The target is an ATPase from Bacteroidota.

Target sequence: MIKNQAIRILITGPESTGKSVICKLLSQHFKGAIVEEYARDYIAGLNRPYLEEDLLHIAQKQMHLEDEIKKAPLVFFDTDMTVIHIWSEEKFRHTHDWILQEMHQRTYDLYLLMDVDIPWQEDEQRENPLDRDRLLKLYQKSFEERNISYHLISGQTNTRLKNAIKIVEDFLNGIR

Starting binder sequence: SAEEKKDFFKNLFEFFGLRNEEVDRKIDEIVDEYERTGDKDEFYRAFEELMKDDATPDQFELMEFLSDSYLQ

Structure prediction before any mutation:
Amino acid sequence: MIKNQAIRILITGPESTGKSVICKLLSQHFKGAIVEEYARDYIAGLNRPYLEEDLLHIAQKQMHLEDEIKKAPLVFFDTDMTVIHIWSEEKFRHTHDWILQEMHQRTYDLYLLMDVDIPWQEDEQRENPLDRDRLLKLYQKSFEERNISYHLISGQTNTRLKNAIKIVEDFLNGIR
Amino acid sequence: SAEEKKDFFKNLFEFFGLRNEEVDRKIDEIVDEYERTGDKDEFYRAFEELMKDDATPDQFELMEFLSDSYLQ
């Protein structure tokens, strides 16, 4: 009998990779709960550049949202603390210890990292502080330094979703 | 659960880059009709018609594959 631990699947990666929509589609296909990324709406609502304290607020809210999902057997997470750490180091050359601690303590059972090989272009009005290719390399470095195994999800639109579905399906079948 | 189906297909069409107001209305109509009739053949025929001019065959096949779990 399978006992009570939620299966935690992380979907993460740079913007414009289909990350958030793929996370939604995976949660719907596999009938799992979803924790959506809080940062996008919070930052969009600021009428000023974000500060280091905004990143701490985002991190605390994101972890609170993760903690509210206590009884679901399968949960899909749209991003984790890794990106907040990257943003904080890039803009402020510092990261609050609380964020670092949560980043190292929170583990997921499956890590999906969205590749930047998709050519689809979106709206330019939102500036990214980082080039997508550079952000991807920072994700990979962070996971590798923490000895986290991850799957890089590549391919064009349809293939990308199919690859993500296959990896999740194989993982779930392997732990039955 | 009609609303869950509608939300899923709207997200899928958004992923395909095919979502707009008319597509959303058509998705609502197709799902509502399926909820009334249970007719899977008409469901897939309606989606095939919706997608025929703008979607690739691979996108339609993916939609069919994902839909099986929602039509049970």

All structures and binding outcomes here are computed predictions, not measurements.

The first candidate combines F8L and N11A in the binder's first helix. Phe8 rests against target Leu25 and Gln28, while Asn11 touches Leu25 and hydrogen-bonds to Gln28. Predicted binding is far weaker, and the starting design remains the parent. No reliable pose emerges, but shrinking both side chains plausibly costs packing and a hydrogen bond.

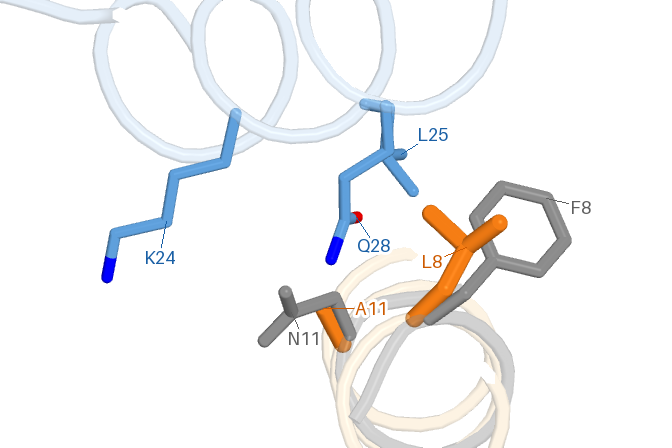
F8L and N11A overlaid on the parent's pose, with old side chains gray, new ones orange, and target Lys24, Leu25 and Gln28 blue. In every panel, a dashed line is a polar contact in that particular model; only those that persist from model to model count as bonds in the text.

N11F replaces the same hydrogen-bonding asparagine, and E14Y changes a glutamate that grazes target Val21. This candidate ranks far worse and cannot be placed with confidence. Phenylalanine cannot supply the hydrogen bond to target Gln28, though either new ring could also be too bulky.

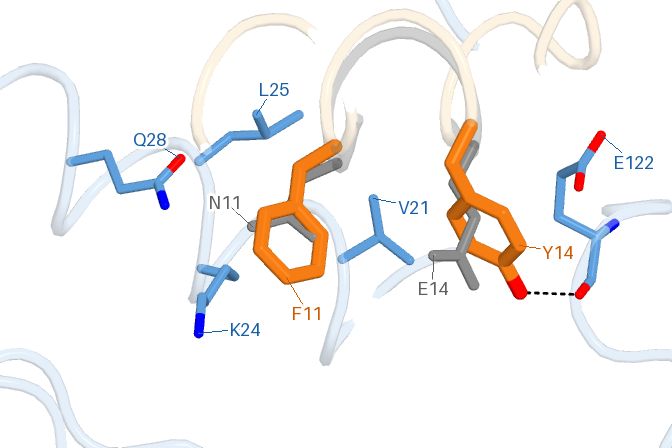
N11F and E14Y beside target Val21, Lys24, Leu25, Gln28 and Glu122.

Next, L12Y alters a leucine lying against target Leu25, and F65S a fourth-helix phenylalanine with no consistent target contact. The pair comes out behind in the prediction. Tyr12 meets target Leu161 instead, and binder Leu66 trades target His29 for Ile165. The changed side-chain sizes may shift how both helices sit.

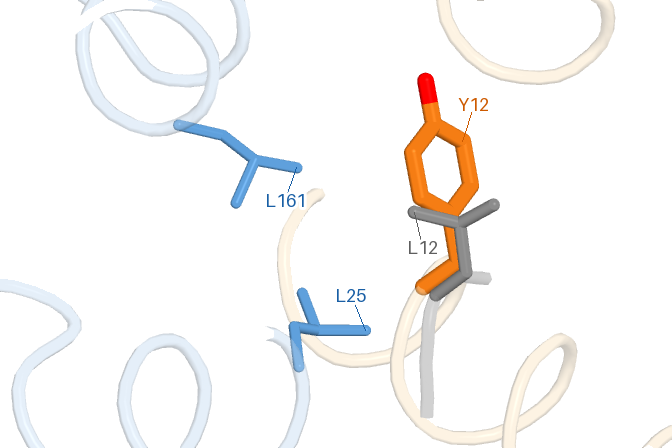
L12Y with target Leu25 and Leu161.

D7E lengthens an aspartate that hydrogen-bonds to target Gln28, while F8Q removes the ring covering target Leu25 and Gln28. Together they are predicted to destabilize the complex greatly. There is no trustworthy pose to inspect, but a polar glutamine is probably a poor partner for the target leucine.

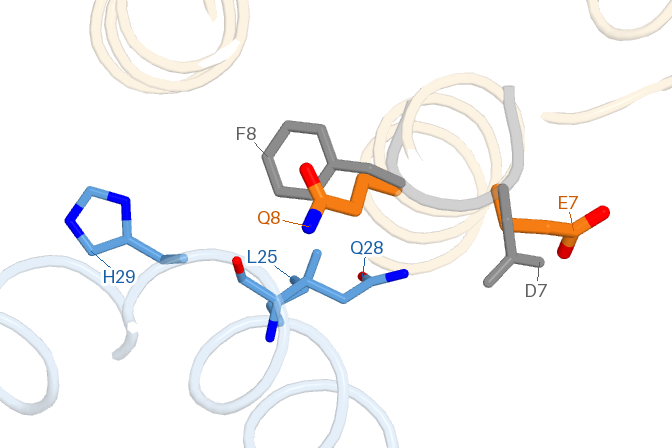
D7E and F8Q overlaid on the parent's pose, near target Leu25, Gln28 and His29.

E14R reverses the charge beside target Val21, and L62A trims a leucine nestled against target Asn158 and Lys162. The candidate underperforms badly in silico, with no dependable binding mode. Alanine likely leaves a gap where leucine meets the aliphatic stem of the lysine, although the charge reversal may contribute.

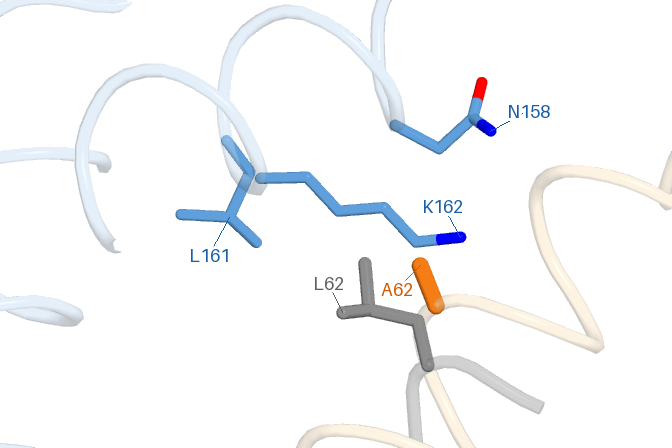
L62A facing target Asn158, Leu161 and Lys162.

N11G removes a hydrogen-bonding partner of target Gln28, and F15W enlarges a ring seated among target Val21, Ile22, Leu25, Thr157 and Leu161. Predicted binding is much weaker, and the pose is uncertain. Tryptophan may overfill this largely hydrophobic pocket, while glycine may loosen the helix.

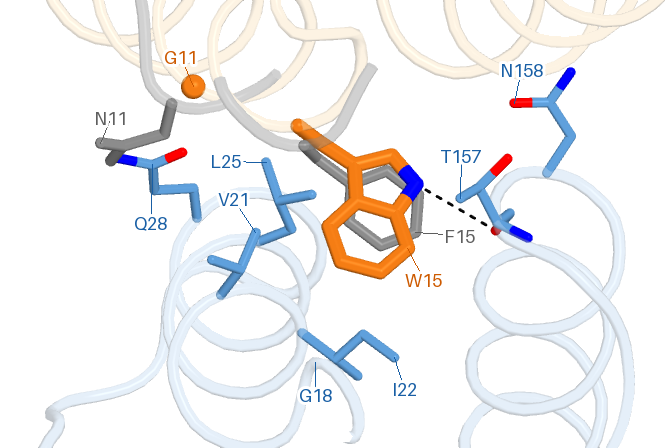
F15W and N11G with target Gly18, Val21, Ile22, Leu25, Gln28, Thr157 and Asn158.

F8W enlarges the ring on target Leu25 and Gln28, and F65Y adds a hydroxyl to a ring with no regular target partner. The result ranks far worse than the parent. Without a credible pose, crowding by tryptophan is only a guess, though it would fit a site sensitive to side-chain shape.

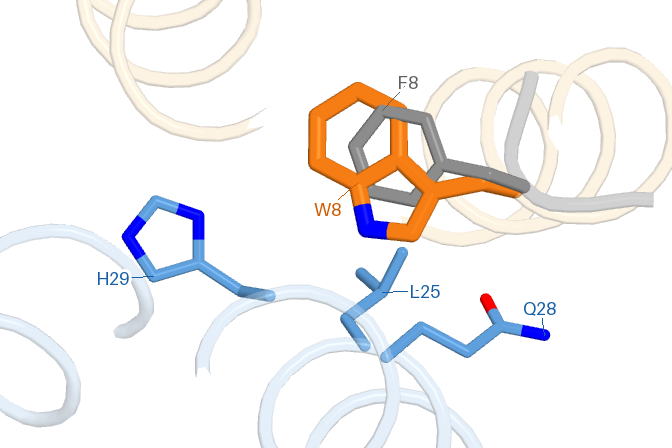
F8W near target Leu25, Gln28 and His29.

F65Y now appears with F9Y, so both substitutions affect phenylalanines that make no sustained contact with the target. This candidate comes out ahead in the prediction and becomes the parent. Tyr9 stays off the interface and Tyr65 only brushes target Glu169, so the contacts do not explain the gain. Since Tyr65 is tolerated here, F8W is the likelier cause of the preceding loss.

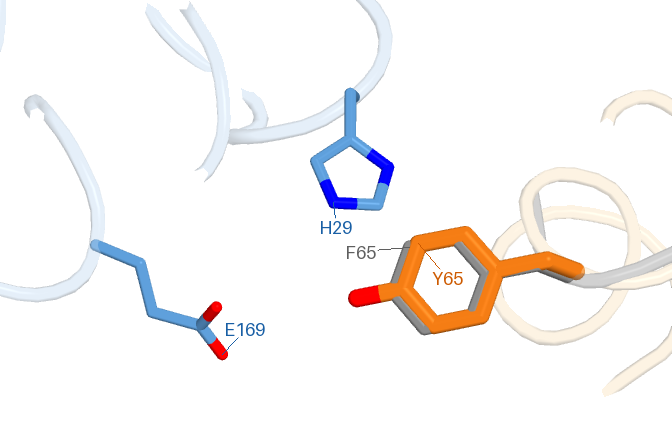
F65Y with target His29 and Glu169.

In the fourth helix, Q59N shortens a glutamine that skims target Thr157 and Asn158. Y70F takes the hydroxyl from a tyrosine that leans on target Gln28 and hydrogen-bonds to its backbone. The pair is predicted to stabilize the complex, and both are carried forward. Phe70 keeps the packing, while Asn59 hydrogen-bonds to target Asn158, which binder Asp58 now engages through its side chain instead of its backbone. Better polar pairing there may account for the gain, but neither substitution is tested alone.

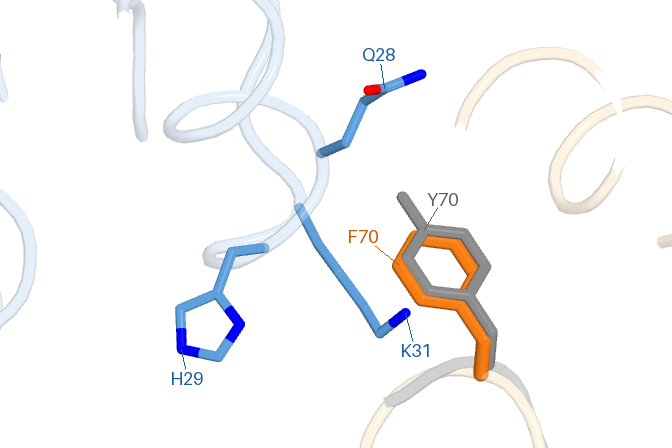
Y70F beside target Gln28, His29 and Lys31.

F70Y restores the hydroxyl to the ring on target Gln28, alongside S69P at a serine lightly touching target His29 and Lys31. This ranks worse. Tyr70 regains its hydrogen bond, but binder Asp58 reverts to a backbone bond with target Asn158, and binder Leu12 leaves target Leu25. Proline may distort the end of the helix.

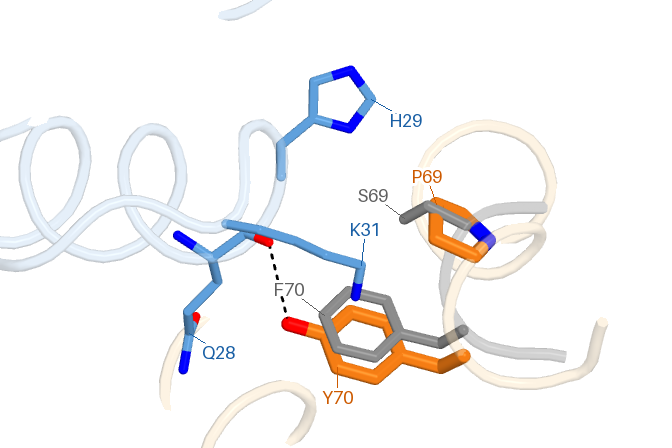
F70Y and S69P near target Gln28, His29 and Lys31.

F43L, in the third helix, and M63F, in the fourth, change residues that have no persistent target contact. Predicted binding is stronger, making this the new parent. Neither new side chain engages the target, yet binder Ser69 gains a hydrogen bond to target His29, and both it and Phe70 gain backbone hydrogen bonds with target Lys31. Repacking within the binder may seat the helix end better.

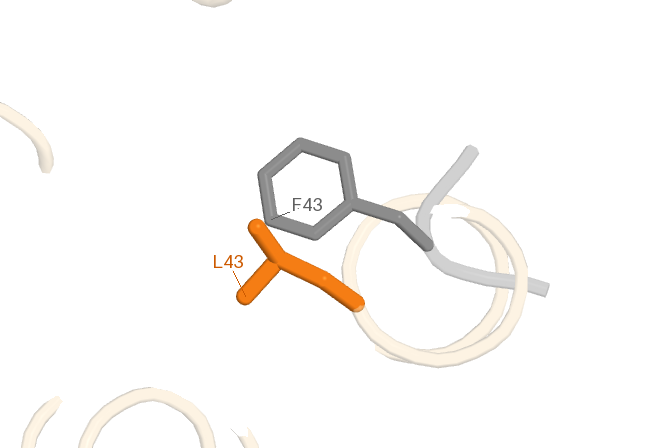
F43L, with no target residue close enough to be drawn.

L62N puts an amide in place of the leucine on target Asn158 and Lys162, and S69T branches the serine bonded to target His29 and Lys31. The candidate falls far behind in the prediction. Asn62 keeps both neighbors and even hydrogen-bonds to Asn158, but binder Asp58 loses a salt bridge to Lys162. Thr69 touches His29 without either of serine's bonds. The added hydrogen bond apparently cannot repay these losses and the reduced hydrophobic surface.

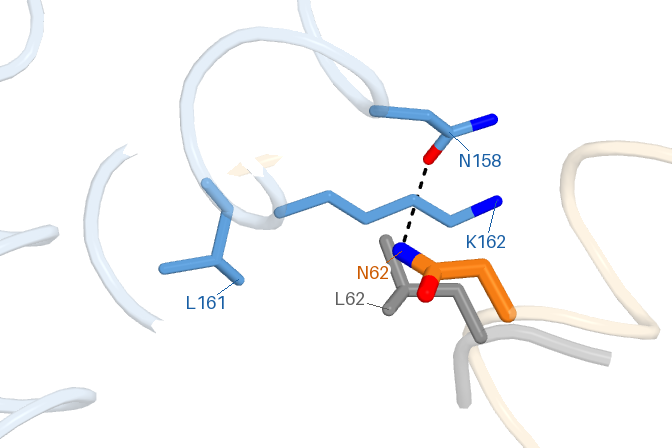
L62N against target Asn158, Leu161 and Lys162.

E14R returns, at a glutamate now resting on target Val21, together with L18E at a loop leucine off the interface. The pair underperforms in silico. Arg14 keeps Val21 and reaches target Trp120, and binder Asp7 forms a salt bridge with target Lys24. However, binder Asp7 and Asn11 both lose their hydrogen bonds to target Gln28, which seems a poor trade.

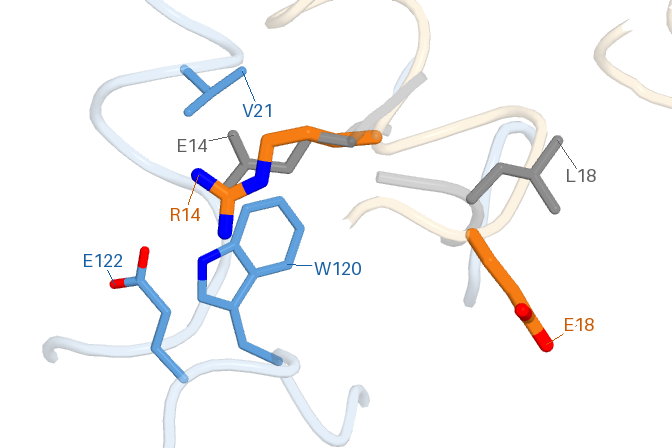
E14R and L18E, with the parent overlaid on the new pose, near target Val21, Trp120 and Glu122.

N59K replaces the asparagine bonded to target Asn158, and F70D the phenylalanine that contacts target Gln28 and has a backbone bond with Lys31. These are predicted to destabilize the complex. Lys59 merely grazes Asn158, and Asp70 scarcely reaches Lys31, suggesting that neither charged side chain recovers the interactions it displaces.

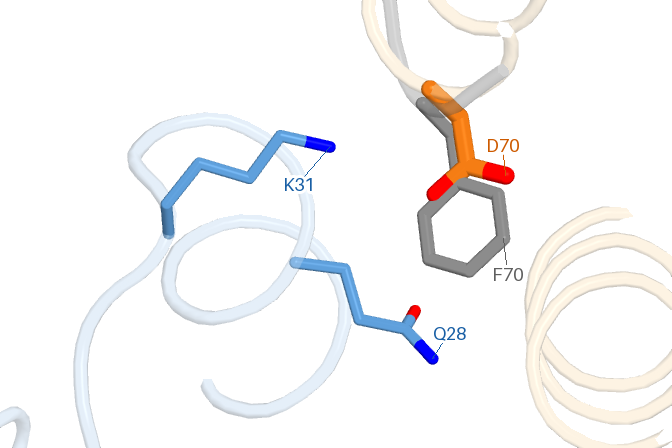
F70D with target Gln28 and Lys31.

S69G removes the hydroxyl bonded to target His29, and F70M the ring lying on target Gln28. Predicted binding is essentially unchanged, so the parent stays. Gly69 retains the backbone bond with target Lys31, while Met70 makes no lasting contact. Neither original side chain therefore seems essential.

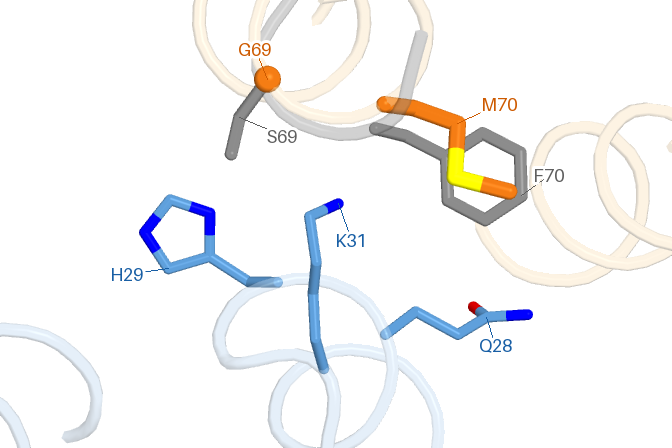
S69G and F70M beside target Gln28, His29 and Lys31.

F15V shrinks the residue filling the target's hydrophobic pocket, and S69Q lengthens the serine bonded to target His29 and Lys31. The candidate ranks worse. Val15 still touches target Val21, Leu25 and Leu161 but misses Ile22 and Thr157. Gln69 lies against His29 without the hydrogen bonds, and binder Asp58 loses its links to target Asn158 and Lys162. An underfilled pocket is a likely contributor.

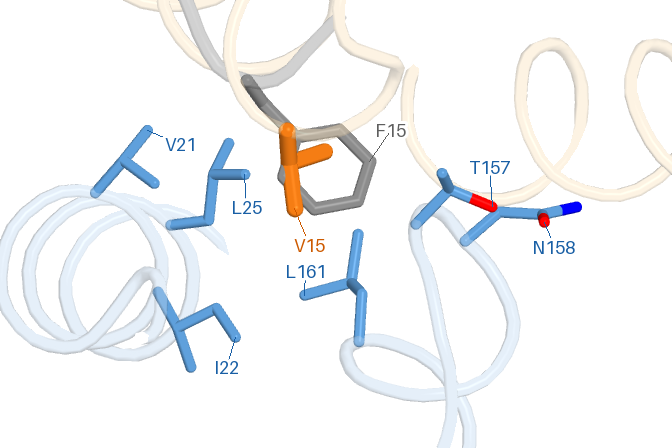
F15V among target Val21, Ile22, Leu25, Thr157, Asn158 and Leu161.

The best design carries F9Y, F43L, Q59N, M63F, F65Y and Y70F, and its predicted binding is far stronger than that of the starting design.

Final binder sequence: SAEEKKDFYKNLFEFFGLRNEEVDRKIDEIVDEYERTGDKDELYRAFEELMKDDATPDNFELFEYLSDSFLQ

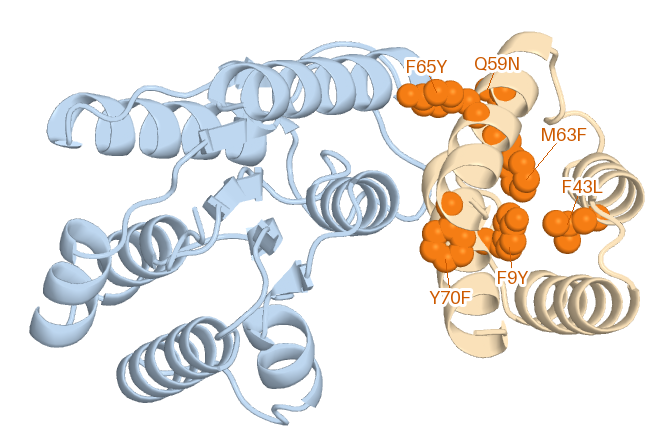
The final complex, with the target pale blue, the binder pale orange and the side chains that differ from the start as orange spheres.

The predictions favor a first helix that lays Phe8 and Leu12 on target Leu25 and fits Phe15 into the adjoining hydrophobic pocket, with Asp7 and Asn11 hydrogen-bonding to target Gln28. On the fourth helix, they favor a hydrophobic Leu62 against target Asn158 and Lys162, supported by short polar side chains: Asp58 and Asn59 bond to Asn158, and Asp58 pairs with the lysine. Binder Tyr65 and Leu66 cover target His29, and a small residue at binder position 69 preserves the backbone bond with target Lys31. Position 70 accepts nonpolar phenylalanine or methionine.

Because the substitutions come in pairs, individual blame is tentative. Still, the predictions disfavor resizing binder Phe8 or Phe15, replacing Asn11, making Leu62 small or polar, putting proline or larger side chains at position 69, and adding the charges tried at the rim. The predicted gains come from keeping the central contacts while adjusting the interface edges and the binder's own packing.